Designing a minibinder against the C-terminal domain of a type II mannose-6-phosphate isomerase

The chemical problem here is covering a broad, greasy surface that has polar edges. The target, the type II mannose-6-phosphate isomerase C-terminal domain-containing protein of a Candidatus Kaiserbacteria bacterium, presents strands rich in aromatic and aliphatic side chains, bordered by charged and hydrogen-bonding groups. The binder is an 86-residue helical protein. All the structures and binding effects described here are computed, and none is measured.

Target sequence: MRFLDKRPWGWMFKFVHTQHCWIKLIHVIGRTSLQSHKQRTEYHLSFWCIKKINPLEKHRMEPGWYIEYAHGIPTEEDIVRYEDDYGRT

Starting binder sequence: QLKEELKLARESAKLALKVVEGIKNGDDEAIAEYAYKLSEKLQKENGGDAAEVSRDIDELIRYLKNGDVDEIIRMLTSIIIILEAQ

Here is the predicted structure of the unmutated complex.
């Protein structure tokens, strides 16, 4: 398993991945897509706030550093994208 | 089994915090010690090639050195507290 995942908008490092949870450190440098998840709850911790994202809630991450804690069934296949900042809507 | 998963998660978050604290303090020995411990833990829990995991962690450390380490420490401390409350 690779723990570092580089993306066009930044990078993620997953330092916890168990059957029912993951924790990632995320650095968003560019614009991200509007997306949701069907089978997990996420908490996004930034410098000044904690945001809870329930299943099926749409969200977009603004540039910054985050810790993401997810529990439920955390898989990448669970993502639904509604907008693509790179012209792939 | 979820309680055990949360314990493992808390332990990994604490190791990551120690790495970032080492970066903040310029403590190369602490960085190396906790990066090694984190690498070993991730390999044991999730599998993977030791060299690949070590390279991923080395690259993470390079990214962290260019980041706002105080902000990262605050976020890691917060997630540890959340995990302990579970």
């Amino acid at each position: 398993m690779r723990f570092l995942d580089k993306r066009p908008w930044g990078w993620m490092f997953k330092f916890v991945h168990t059957q029912h949870c993951w924790i990632k450190l995320i650095h968003v440098i560019g614009r991200t897509s509007l997306q949701s998840h069907k089978q997990r709850t996420e908490y996004h911790l930034s410098f000044w706030c904690i945001k809870k994202i329930n299943p099926l809630e749409k969200h977009r991450m603004e540039p910054g550093w985050y810790i993401e804690y997810a529990h439920g069934i955390p898989t990448e296949e669970d993502i639904v994208r509604y907008e693509d900042d790179y012209g792939r809507t | 089994q979820l309680k055990e998963e949360l314990k493992l998660a808390r332990e990994s978050a604490k190791l990551a915090l120690k790495v970032v604290e080492g970066i903040k303090n310029g403590d190369d020995e602490a960085i190396a010690e906790y990066a090694y411990k984190l690498s070993e833990k991730l390999q044991k829990e999730n599998g993977g090639d030791a060299a690949e995991v070590s390279r991923d962690i080395d690259e993470l450390i390079r990214y962290l050195k260019n980041g706002d380490v105080d902000e990262i420490i605050r976020m890691l401390t917060s997630i540890i507290i959340i995990l302990e409350a579970q």

At the start, binder helix 1 meets the target's T18 to H20 edge, helices 2 and 3 cover its F3, W11 and F13, and helix 4 lies over its F47, W65, I67 and Y69. Replacements are always in the binder. Each variant is compared with the parent sequence, meaning the best design up to that point.

N46->A is predicted to leave the binder about as sticky as before. This helix 2 asparagine touches the target's M1 and F3 and hydrogen bonds to the backbone of its H17. Alanine gives up the bond but keeps the other contacts, which suggests the bond is worth little. The parent sequence stays.

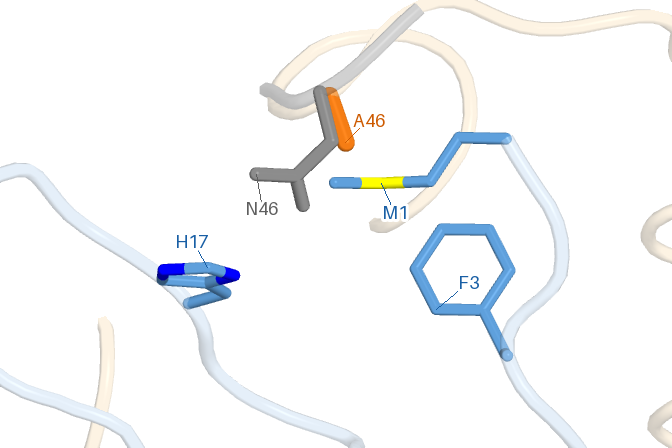
N46->A beside target M1, F3 and H17, with the old side chain gray, the new one orange and target residues blue. In every panel, a dashed line is a polar contact in that particular model; the text follows the consensus of the predictions, so the two can differ.

The E52->Q variant is modelled to associate about as readily as the parent sequence. Both side chains rest against the target's R2 from helix 3. It is binder D56 that forms the salt bridge with that arginine, so the charge at 52 is probably dispensable. E52 stays.

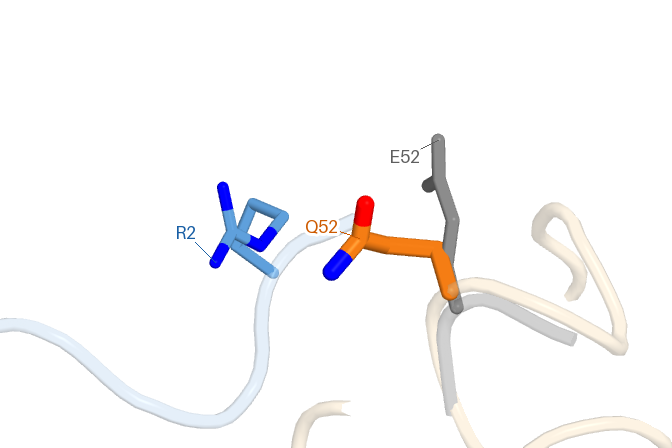
E52->Q next to target R2.

With N46->Y, predicted binding holds steady. The ring keeps the target's M1 and F3 and reaches its V16 and H17, but the backbone hydrogen bond goes, as does the contact between binder L6 and target Y69. Since neither shrinking nor enlarging it matters much, position 46 seems tolerant. The asparagine remains.

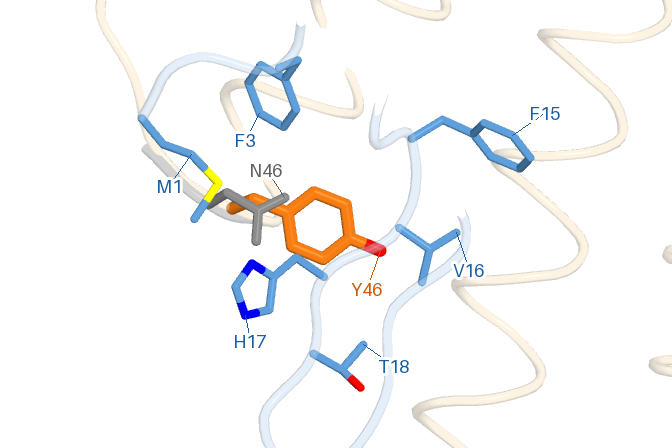
N46->Y with target M1, F3 and F15 through T18.

L76->F looks like an improvement in the prediction. On helix 4, leucine contacts the target's F15 and I67, and phenylalanine extends from these to L25. Binder L38 and L60 also close onto target F15 and M75 onto target F47, while S12 leaves F15 and N46 loses its hydrogen bond. The larger ring plausibly fills this hydrophobic patch more completely. F76 enters the parent sequence.

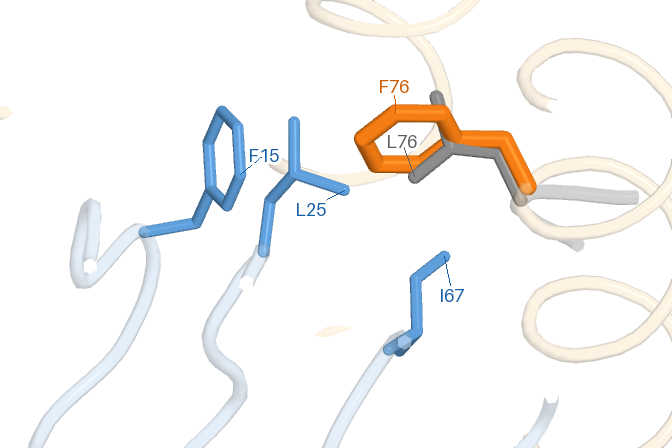
L76->F among target F15, L25 and I67.

Together, Y63->D and L83->A make the binder far less sticky in the model. Y63 on helix 3 normally covers the target's L4 and W11, and L83 on helix 4 covers its I23 and Y69. The variant cannot be placed reliably on the target, so its contacts are unknown. Stripping hydrophobic cover from both places is a likely cause, though the blame cannot be divided. Both are discarded.

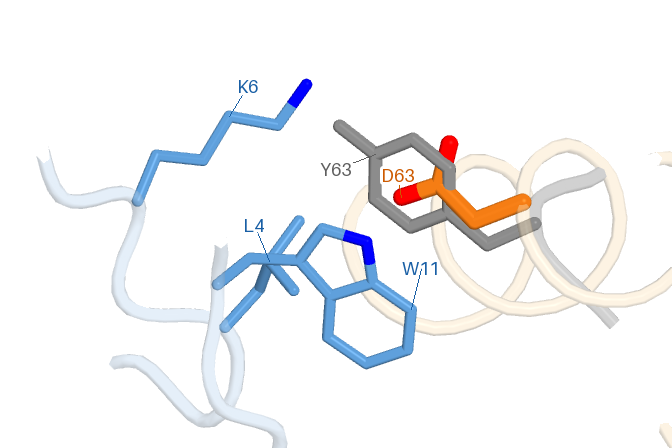
Y63->D near target L4, K6 and W11.

The E71->F variant is expected to associate as readily as the parent sequence. Glutamate on helix 4 touches only the target's F47, and the ring adds S46 and W65. However, binder M75 lets go of target S46 and F47, so the ring may just be taking over its neighbour's surface. It is not kept.

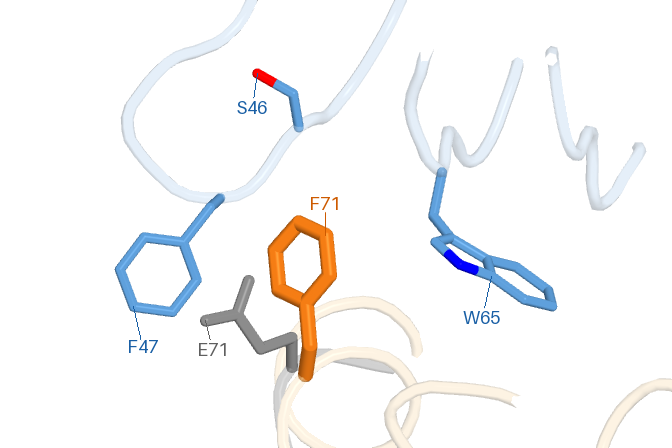
E71->F against target S46, F47 and W65.

With F76->Y, computed binding deteriorates. Tyrosine still contacts the target's F15 and I67 but no longer its L25. The only chemical difference is a hydroxyl, which is probably costly to bury among nonpolar side chains and may shift the ring. F76 stays.

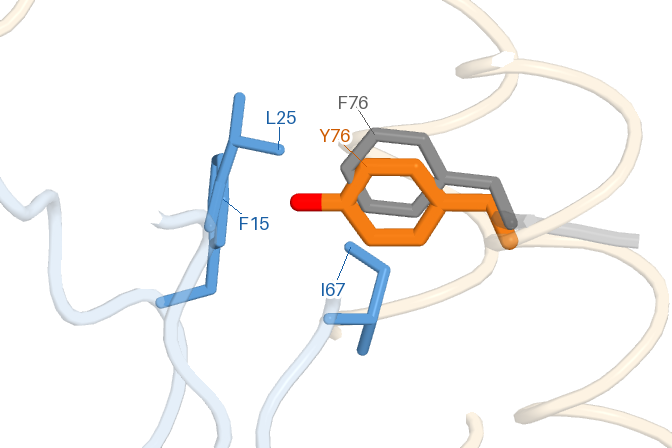
F76->Y among target F15, L25 and I67.

E5->N looks like a step backward in the model. The helix 1 glutamate hydrogen bonds to the target's T18 and H20, including the H20 backbone. Asparagine makes none of these bonds and sits against target V16 and C21 instead, while binder I79 and L83 lose target Y69. A shorter, neutral side chain seems unable to hold this edge in register, and E5 is retained.

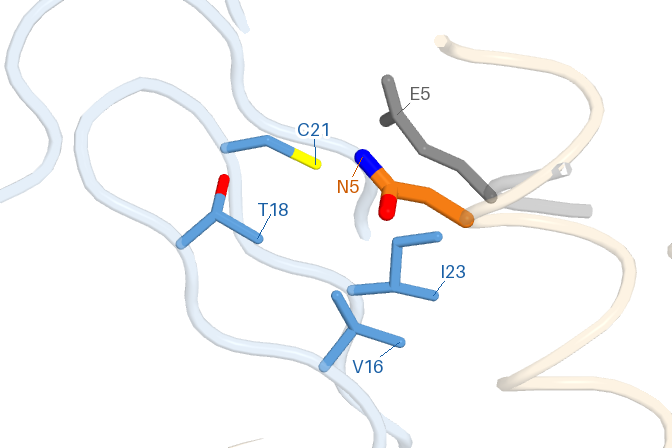
E5->N near target V16, T18, C21 and I23, with the old binder laid onto the new pose.

E71->D is predicted to make the binder stickier. Aspartate has the same charge as glutamate and touches the same target residue, F47, so the contacts do not explain the gain. D71 joins F76 in the parent sequence.

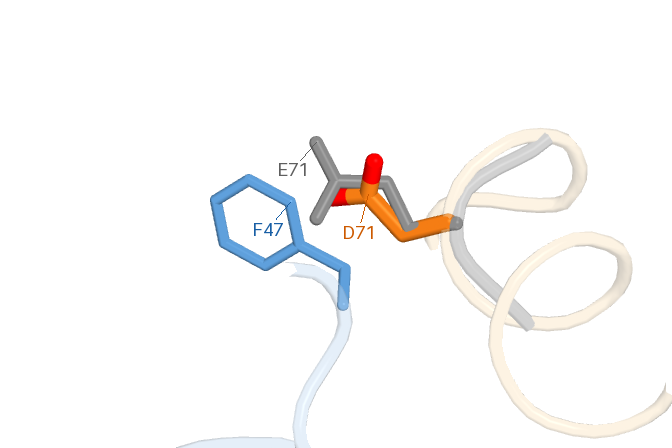
E71->D beside target F47.

The variant with E5->D and N46->A is modelled to associate far less readily. Aspartate keeps a hydrogen bond to the target's T18 but loses H20, and A46 touches only target F3. Binder L38, L42 and L60 all come off target F15. N46->A alone is neutral in an earlier parent sequence, so suspicion falls on the shortened acid at 5, although a combined effect is possible. Neither is kept.

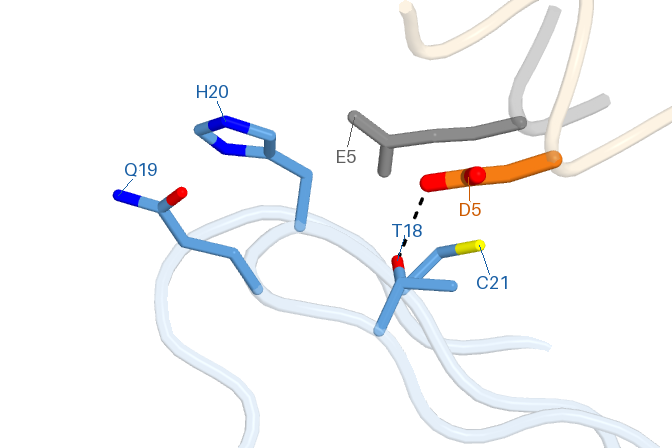
E5->D facing target T18, Q19, H20 and C21.

With the reversion F76->L, predicted binding weakens. Leucine keeps the target's F15 and I67 and loses L25, and helix 1 gives up contacts with target F15, I23 and Y69. The preference for phenylalanine therefore holds with D71 present, and the ring stays.

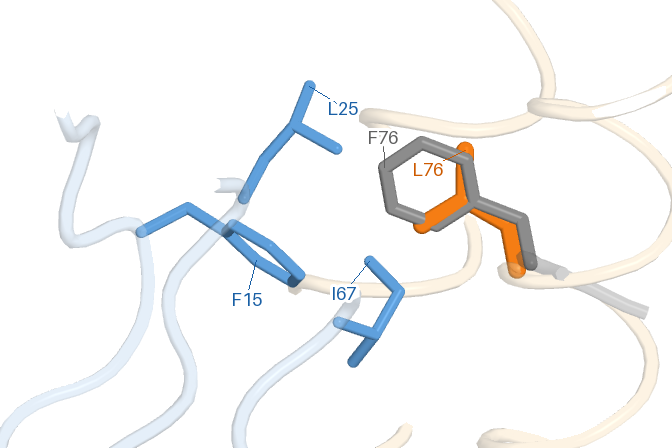
F76->L among target F15, L25 and I67.

Q1->F comes out as a setback in the prediction. The binder's N-terminal glutamine hydrogen bonds to the target's Q19, whereas phenylalanine finds no lasting partner. The replacement apparently trades a polar contact for a ring that does nothing at the interface, so Q1 remains.

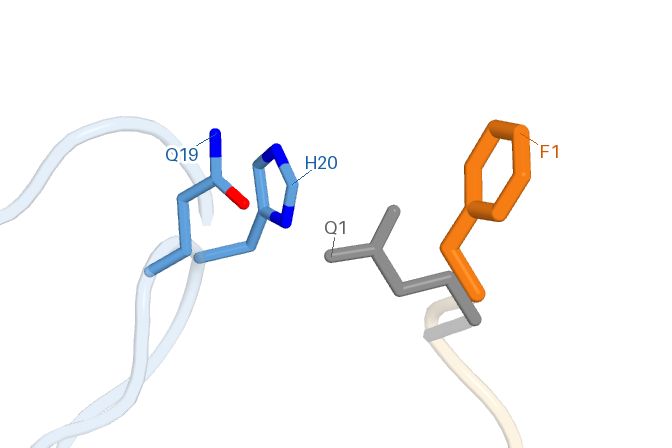
Q1->F near target Q19 and H20.

L15->I leaves the binder no more or less sticky in the model. Neither side chain at this helix 1 position makes steady contact with the target, and the two are chemically similar, which fits the flat result. The parent sequence is unchanged.

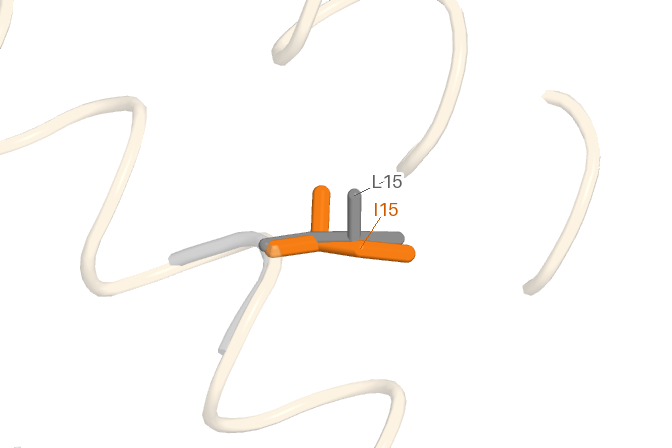
L15->I, with no target residue close enough to be drawn.

The variant with G48->F and D71->Y is expected to associate far less readily. The loop glycine only grazes the target's M1, while F48 contacts M1 and F3. Y71 spreads from target F47 onto S46 and W65 and hydrogen bonds to the F47 and W65 backbones. Meanwhile, binder N46, E52 and M75 lose target M1, R2 and S46 respectively. The rings may displace useful contacts, or the loop may need glycine's flexibility, but the two replacements cannot be separated. Both are dropped.

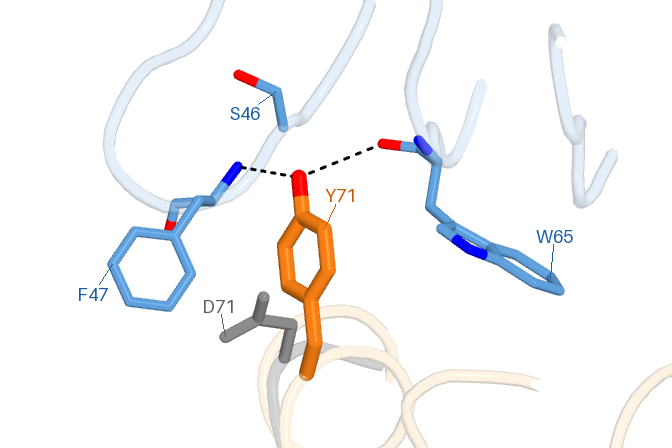
D71->Y against target S46, F47 and W65.

With I79->L and I82->M, both on helix 4, computed binding improves. Position 79 keeps the target's I67 and Y69 and exchanges L45 for I23. At 82, isoleucine only brushes target L45 and I50, whereas the longer, flexible methionine settles against both and reaches Y43 and Y69. The pair seems to cover this nonpolar area better, even though binder A9 loses target I23 and F76 loses target L25. The credit belongs to the pair, and both enter the parent sequence.

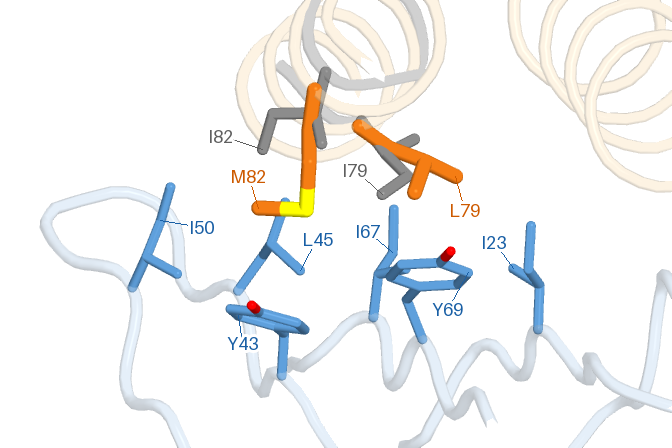
I79->L and I82->M among target I23, Y43, L45, I50, I67 and Y69.

L6->Y with R74->E looks like a large step backward in the model. Leucine on helix 1 rests on the target's Y69, which the bulkier tyrosine hardly reaches. Position 74 on helix 4 only skims target F47 with either charge. A poor fit at 6 could contribute, as could the charge reversal, but the contacts do little to explain so large a drop. Neither is adopted.

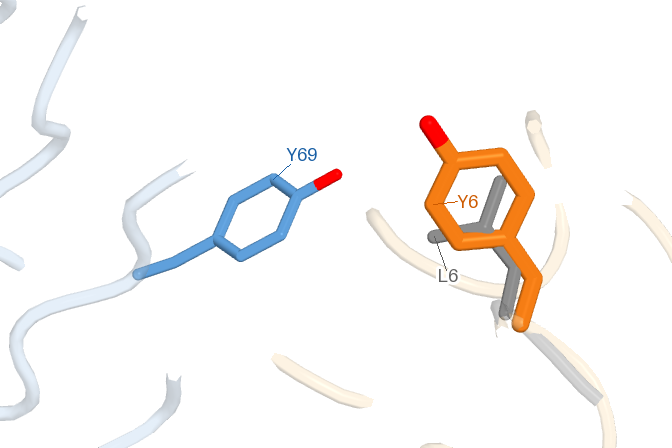
L6->Y beside target Y69.

Together, E5->R and R74->V are predicted to make the binder far less sticky. Arginine touches the target's T18 but makes none of glutamate's hydrogen bonds to T18 and H20. Valine gains a firmer contact with target F47, while binder L79 loses target Y69 and M82 loses target I50. The loss of bonding fits the other variants at position 5, though V74 may share the blame. The parent sequence stands.

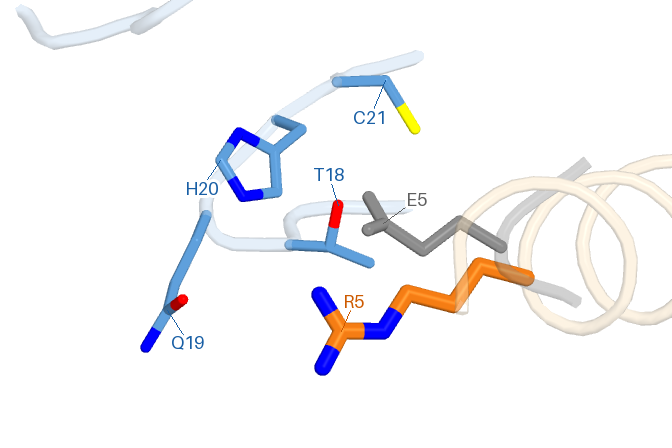
E5->R facing target T18, Q19, H20 and C21.

The best design overall carries E71->D, L76->F, I79->L and I82->M, all on helix 4. It is predicted to bind far better than the starting binder, and its interface is modelled with confidence.

Final binder sequence: QLKEELKLARESAKLALKVVEGIKNGDDEAIAEYAYKLSEKLQKENGGDAAEVSRDIDELIRYLKNGDVDDIIRMFTSLIIMLEAQ

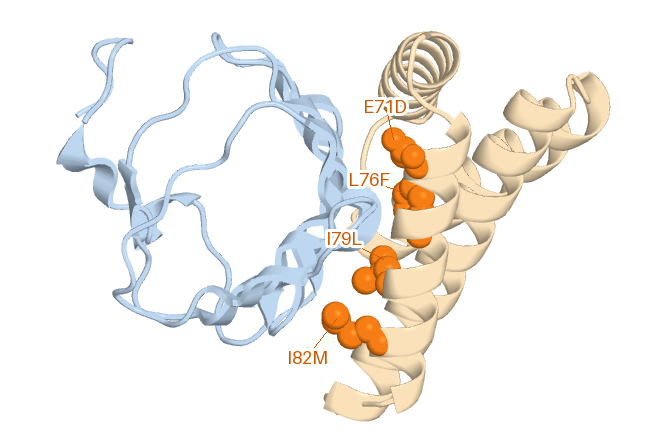
The final complex, with the target pale blue, the binder pale orange and the side chains that differ from the start as orange spheres.

For this target, the predictions favor well-fitted nonpolar side chains over the strands. Binder position 76 does best with phenylalanine against the target's F15 and I67, ahead of both leucine and tyrosine. Leucine at 79 paired with methionine at 82 suits the area around target I23, Y43, L45 and Y69. Binder L42, L60, M75 and their neighbours complete the cover, although they are never varied, and Y63 and L83 should not be stripped back together.

At the edges, the predictions favor specific polar residues: glutamate at binder position 5 for the target's T18 and H20, glutamine over phenylalanine at 1, and aspartate at 71, for reasons the contacts leave open. Binder D56 and E59 form salt bridges with target R2 and K6, but their worth is untested. Positions 15, 46 and 52 tolerate the single replacements tried. Avoid shortening or reversing the acid at 5, adding a hydroxyl at 76, and putting rings around the rim just to gain contacts, since none of those tried there improves predicted binding.